The target is a gene transfer agent family protein from Neomegalonema.

Target sequence: MGFDALMRPAHLEFDWGDGPHRFALPIKQLRELQERTGVGPYALYRRLLSHDWRADDLLETLRLGLIGGGAPPVEALRLVRLHVEGEALVPNVDPALRILAWALLPDPGAGDEIETDKKKPKRRRSRTSSTSEPFTETAS

Starting binder sequence: SEEERKKIESSVELLLSGLSKEEAEKILEVYRKKLAKIISEGQEYKFERFTHKVVFSIIMGESAEELEKILQ

Modelled complex:
Amino acid sequence: MGFDALMRPAHLEFDWGDGPHRFALPIKQLRELQERTGVGPYALYRRLLSHDWRADDLLETLRLGLIGGGAPPVEALRLVRLHVEGEALVPNVDPALRILAWALLPDPGAGDEIETDKKKPKRRRSRTSSTSEPFTETAS
Amino acid sequence: SEEERKKIESSVELLLSGLSKEEAEKILEVYRKKLAKIISEGQEYKFERFTHKVVFSIIMGESAEELEKILQ
Repeated sequence: MGFDALMRPAHLEFDWGDGPHRFALPIKQLRELQERTGVGPYALYRRLLSHDWRADDLLETLRLGLIGGGAPPVEALRLVRLHVEGEALVPNVDPALRILAWALLPDPGAGDEIETDKKKPKRRRSRTSSTSEPFTETAS
Repeated sequence: SEEERKKIESSVELLLSGLSKEEAEKILEVYRKKLAKIISEGQEYKFERFTHKVVFSIIMGESAEELEKILQ
């Protein structure tokens, strides 16, 4: 079960603040996030989704996401202070949701569920999708 | 509840702010139609799974057409 995690890279990269950054929430950062926000990571995700977030929910998710993506802690803090505290907060809900969802949610196919119902077109080929790591494929 | 659903819709709109207005509107239309159907048919037990599919599809950059197929 953990051996076939080839479908999704551990890091999520997107433009935020002053350019592209890498984000991840491995278990060490998730535990710290839980500590800093006072709720479990899934509850935090739901709070963001329900727009009941607090400022620290955004700040800590981005800061710890940067650290989990490889940034030095001092740099992660500076980036968050510059690009979150120095700007309106609401635009950072989207990045925070992306980081948490990437770390917490399964793919919509739910473990290679197969295309449920729409893929019955003629060709069904096969989503032989059991592998891949076409990270950028979905982007196009 | 209705209040929670409105808040979640606002978050979906924020997720879409990085897309063109045209693409965002198409996705919102699909989202709202499916949500209205779930509510009208008394299938609120599907709301959480429906919301996860929408959020993740937007993050993955899927089109409104692909989202509509996923939500069927």

Every structure and binding outcome here is a computed prediction, with no experimental measurement behind it.

Q: Lys7Asn changes helix 1 of the starting binder, which has no reliable placement on the target and so no contacts to read. Tighter or looser binding?

A: Neither, really, by prediction. The variant cannot be placed reliably either, and the starting design stays as the baseline.

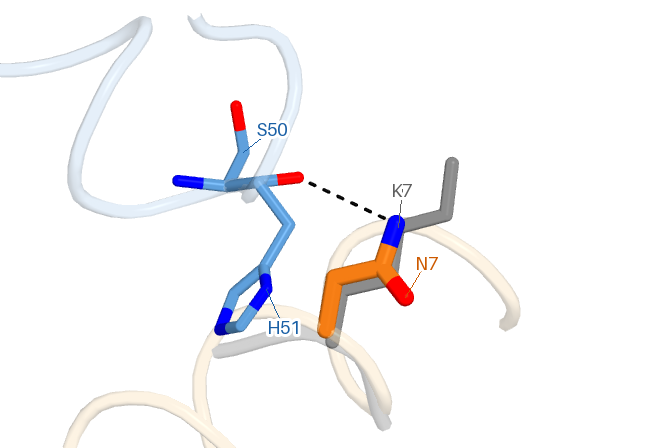
Lys7Asn near target Ser50 and His51, with the old binder overlaid on the new pose (old side chain gray, new orange, target residues blue). Here and below, any dashes link polar atoms that lie close in one sampled model; the text counts only contacts that most of the models share.

Q: Phe56, in binder helix 3, likewise has no dependable contacts. What's Phe56Met likely to do to binding?

A: Likely enhance it greatly, and this becomes the baseline. The binder now docks convincingly, with Met56 against target Ala101, Trp102, Leu105 and Pro108. A flexible hydrophobic chain may fit where a rigid ring cannot.

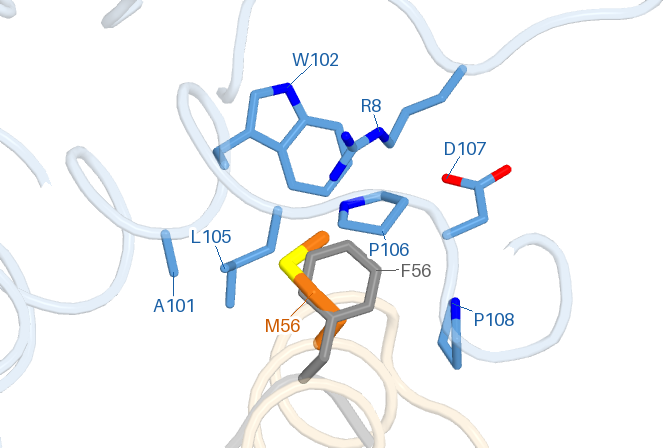
Phe56Met with target Ala101, Trp102, Leu105 and Pro108.

Q: Neighbouring Ser57 rests against target Pro108. Ser57Asp: keep or toss?

A: Toss; predicted binding worsens sharply, and the docking becomes uncertain. A carboxylate is probably costly to bury against a nonpolar proline ring.

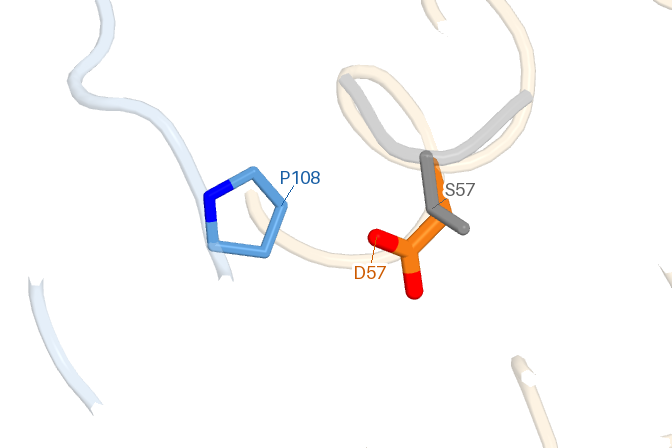
Ser57Asp beside target Pro108.

Q: Ile59, in binder helix 3, lies against target Arg98 and Trp102. How does Ile59Glu stack up against the baseline?

A: Far behind in predicted binding, with no trustworthy placement. Although glutamate could pair with arginine, this spot seems to need hydrophobic packing.

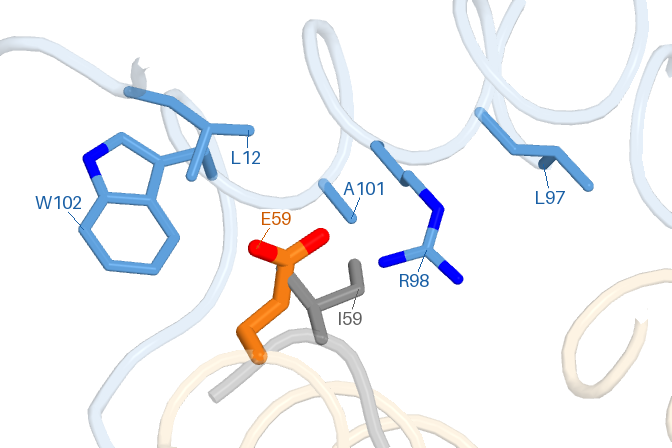
Ile59Glu overlaid on the earlier pose, with target Arg98 and Trp102.

Q: Lys53, in binder helix 3, touches target Pro108 and forms a salt bridge with target Asp112. Which direction does binding move with Lys53Gly?

A: Downward, in the model. Glycine loses the bridge and only grazes Pro108. Lost packing and a less stable helix may both contribute.

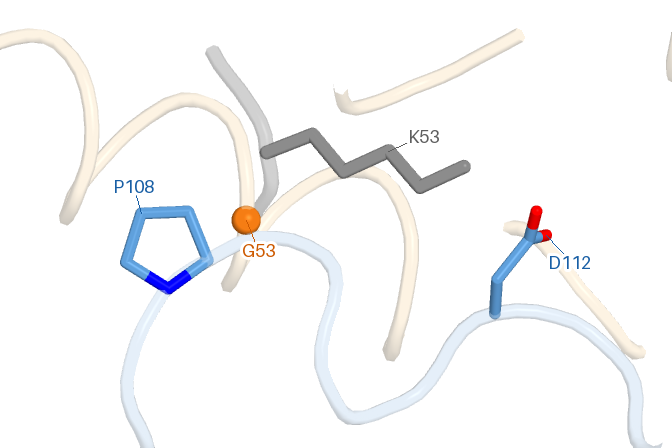
Lys53Gly with target Pro108 and Asp112.

Q: Glu4, in binder helix 1, forms a salt bridge with target Arg46. Verdict on Glu4Asp?

A: Neutral for predicted binding, so Glu4 stays. The shorter acid makes no lasting contact, and binder Ser10 loses touch with target His51, suggesting that both interactions are dispensable.

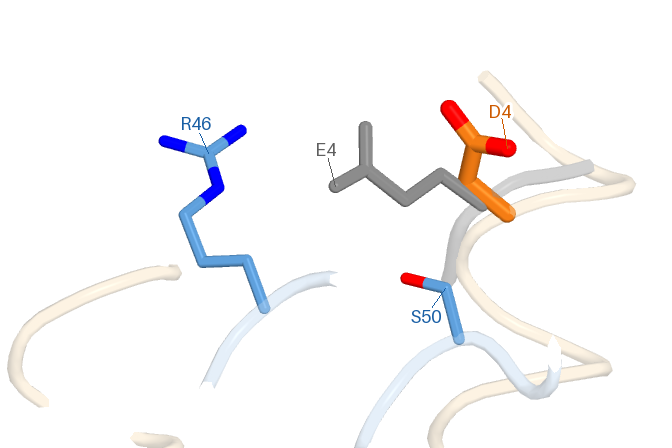
Glu4Asp with target Arg46 and Ser50.

Q: Ser11, in binder helix 1, sits against target Leu49 and hydrogen-bonds to its backbone and to target His51. Tighter or looser binding after Ser11Leu?

A: Looser, by prediction. Leucine touches target Leu49 and Leu97, but both hydrogen bonds disappear and binder Ile8 loses contact with Leu49. The added hydrophobic surface apparently cannot repay those losses.

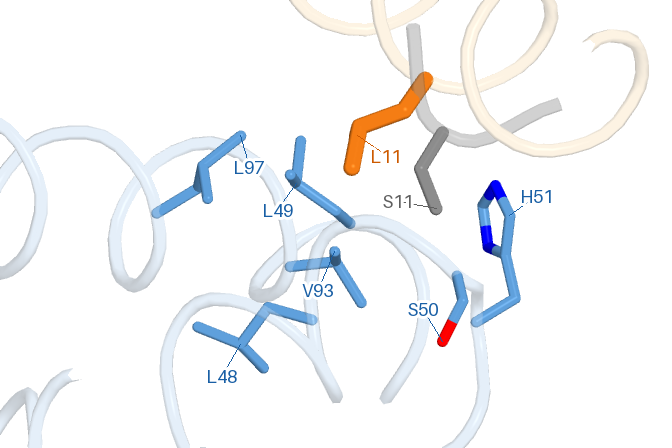
Ser11Leu with target Leu49, His51 and Leu97.

Q: Binder Leu14 meets target Val93, while its helix 1 neighbour Leu15 lies against target Leu97 and Arg98, with a backbone hydrogen bond to the latter. Binder Ser57 touches target Pro108. What are Leu14Val, Leu15Ile and Ser57Trp together likely to do to binding?

A: Likely diminish it severely; the model finds no convincing arrangement. Beta-branched residues may suit the helix poorly, or tryptophan may crowd Pro108, but the effects cannot be separated.

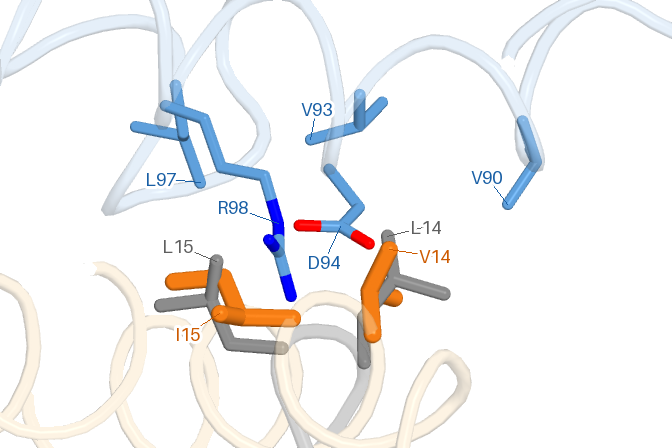
Leu14Val and Leu15Ile with target Val93, Leu97 and Arg98.

Q: Binder Lys7 touches target Ser50, with a backbone hydrogen bond to target His51 and a salt bridge to target Asp52. Binder Met60 (helix 3) covers target Trp102, Asp107 and Pro108, and binder Ile70 (helix 4) also meets that proline. Lys7Val, Met60Gln and Ile70Thr: keep or toss?

A: Toss; computed binding is much worse and the placement unreliable. Removing a charge pair while making hydrophobic contacts more polar could explain it, though no single mutation can be blamed.

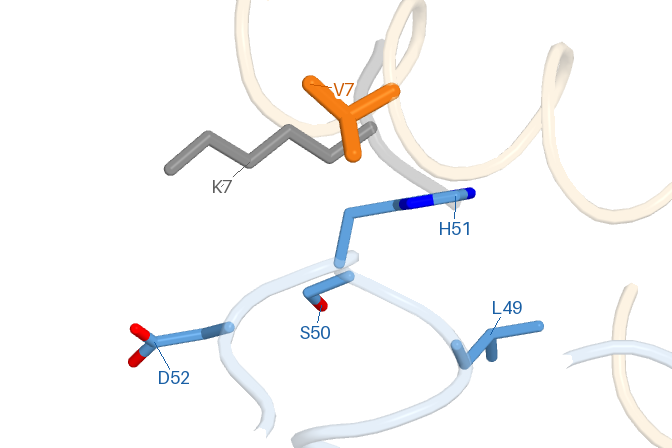
Lys7Val with target Ser50, His51 and Asp52.

Q: Binder Ile8 (helix 1) touches target Leu49, binder Ile59 meets target Arg98 and Trp102, and binder Ile70 meets target Pro108. How does a variant with Ile8Val, Ile59Trp and Ile70Met compare with the baseline?

A: Far behind in predicted binding, with no dependable docking. Tryptophan may be too bulky at position 59, but either accompanying mutation could also matter.

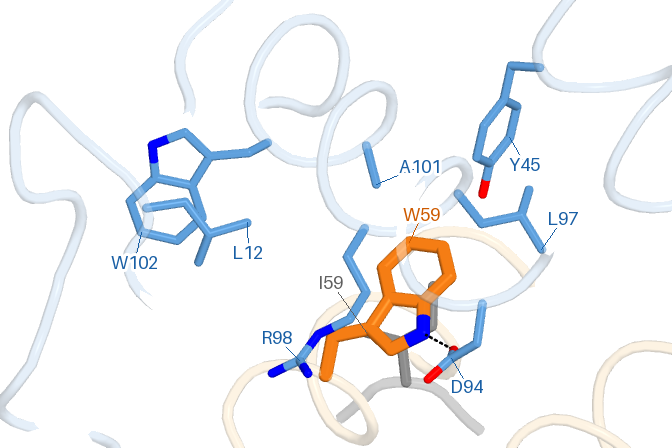
Ile59Trp with target Leu12, Arg98 and Trp102.

Q: Binder Met56 nestles among target Ala101, Trp102, Leu105 and Pro108. Which way does binding move with Met56Leu?

A: Downward, by prediction. Leucine retains the other partners but trades Ala101 for target Arg8. With phenylalanine also faring worse, the site appears to prefer a slender, unbranched chain.

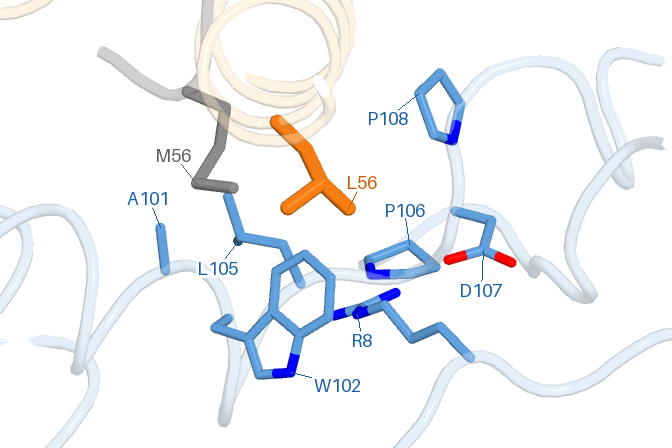
Met56Leu with target Arg8, Ala101, Trp102 and Leu105.

Q: Binder Leu15 contacts target Leu97 and Arg98. Binder Ser57 and Met60 share target Pro108, and Met60 also reaches target Trp102 and Asp107. Verdict on Leu15Gln, Ser57Thr and Met60Ile?

A: Strongly detrimental to predicted binding, leaving no credible pose. Polarity at position 15 or branching near Pro108 might be responsible, but neither is tested alone.

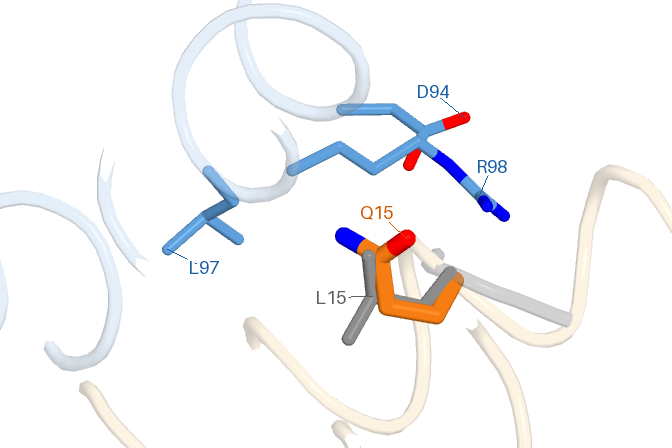
Leu15Gln overlaid on the earlier pose, with target Asp94, Leu97 and Arg98.

Q: His52, in binder helix 3, touches target Tyr42, Tyr45 and Leu105 and hydrogen-bonds to Tyr42. Tighter or looser binding after His52Asn?

A: Tighter, in the model, and it joins Met56 in the baseline. Asparagine hydrogen-bonds to both tyrosines while still resting against Tyr45 and Leu105, so its compact amide plausibly suits their hydroxyls better. Elsewhere, binder Lys7 replaces Ser10 in packing against target His51, and binder Glu48 loses a salt bridge with target Arg46.

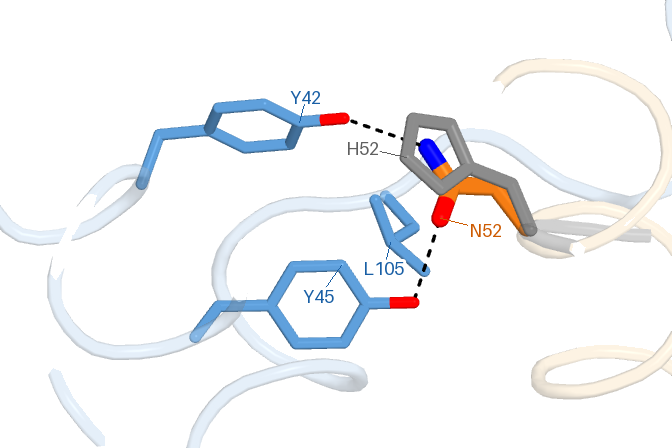
His52Asn with target Tyr42, Tyr45 and Leu105.

Q: Binder Ser11 still hydrogen-bonds to the target's His51 and Leu49 backbone. What's Ser11Asn likely to do to binding?

A: It is predicted to diminish it greatly. Asparagine bonds to the backbones of target Leu48 and Leu49 and touches His51, but loses the hydrogen bond to it, while binder Ser57 parts from target Pro108. Leucine's poor showing also suggests that this spot favors serine's small size.

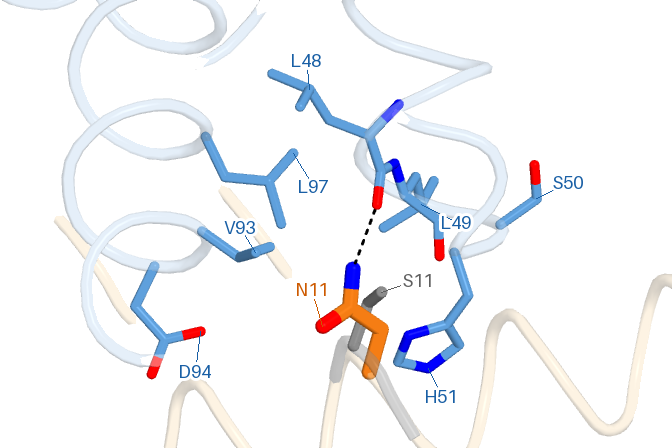
Ser11Asn with target Leu48, Leu49 and His51.

Q: Binder Leu14 now only skims target His51 and Asp94. In binder helix 3, Glu48 touches and hydrogen-bonds to target Tyr42, and Thr51 grazes target Leu49. Leu14Met, Glu48Asp and Thr51Val: keep or toss?

A: Keep; predicted binding improves, and all three enter the baseline. Met14 settles against target Val93 and Asp94, Asp48 trades Tyr42 for a salt bridge with target Arg46, and Val51 still only grazes Leu49. The packing and the charge pair may both help, but no mutation can take individual credit.

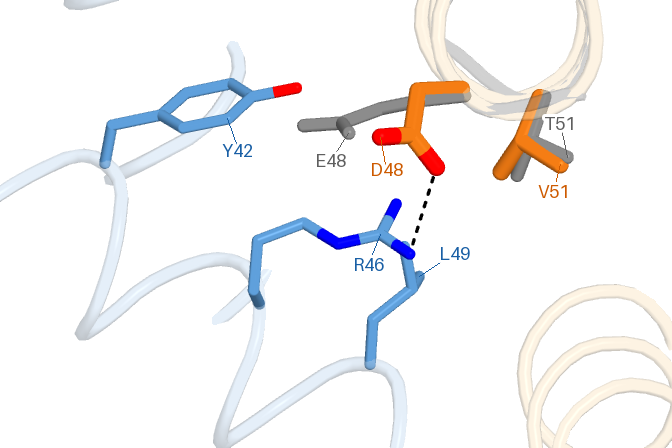
Glu48Asp and Thr51Val with target Tyr42, Arg46 and Leu49, the old binder overlaid on the new pose.

Q: Binder Ile70 lies on target loop residues Pro108 and Gly109. How does Ile70Phe stack up against the baseline?

A: Roughly level in predicted binding, so Ile70 stays. The ring meets the same partners and seems to add little, even though binder Arg49 gains a salt bridge with target Asp112.

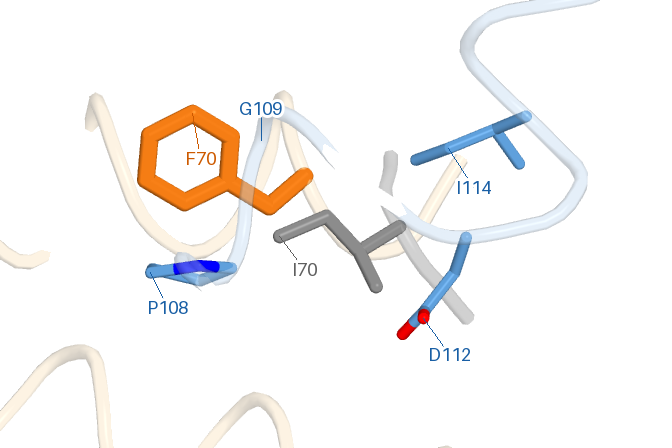
Ile70Phe with target Pro108, Gly109 and Asp112.

Q: In the baseline, Arg49 of binder helix 3 has no consistent target contact. Which direction does binding move with Arg49Lys?

A: Nowhere; the prediction stays about flat, and Arg49 remains. Lysine just brushes target Gly111, while binder Lys53 regains a salt bridge with target Asp112. Pairing with that loop residue appears to be worth little.

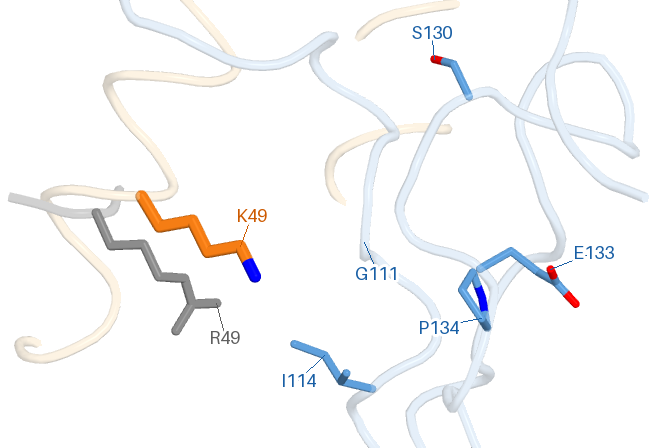
Arg49Lys with target Gly111, Ile114 and Glu133.

The best design overall carries Leu14Met, Glu48Asp, Thr51Val, His52Asn and Phe56Met. It has a confidently modelled interface and is predicted to bind far better than the start.

Final binder sequence: SEEERKKIESSVEMLLSGLSKEEAEKILEVYRKKLAKIISEGQEYKFDRFVNKVVMSIIMGESAEELEKILQ

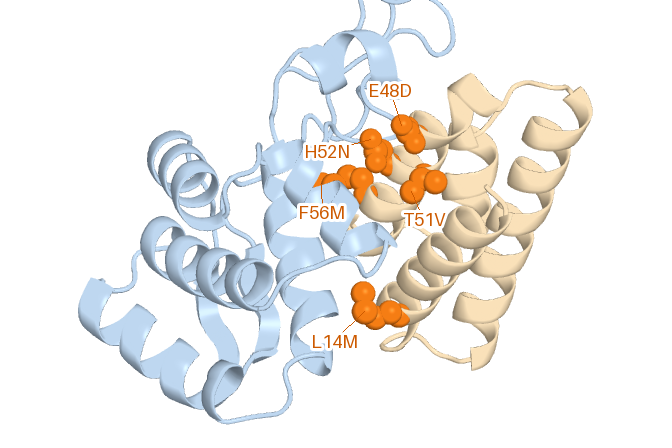
The final complex, with the target pale blue, the binder pale orange and side chains that differ from the start as orange spheres.

Against this target, the predictions favor well-fitted hydrophobic side chains around its Trp102, Leu105 and Pro108: above all the binder's flexible Met56, supported by Ile59 and Met60. They also favor compact polar binder residues, with Ser11 bonding to target Leu49 and His51, and Asn52 to target Tyr42 and Tyr45. Binder Met14 and Leu15 cover the target helix from Val93 to Arg98, while binder Lys7 and Asp48 pair with opposite charges, though support for these comes from combined mutations.

The predictions argue against acids at binder positions 57 and 59, glycine at 53, larger residues at 11, and phenylalanine or leucine at 56. Conservative swaps at 4 and 49, or phenylalanine at 70, are expected to change little.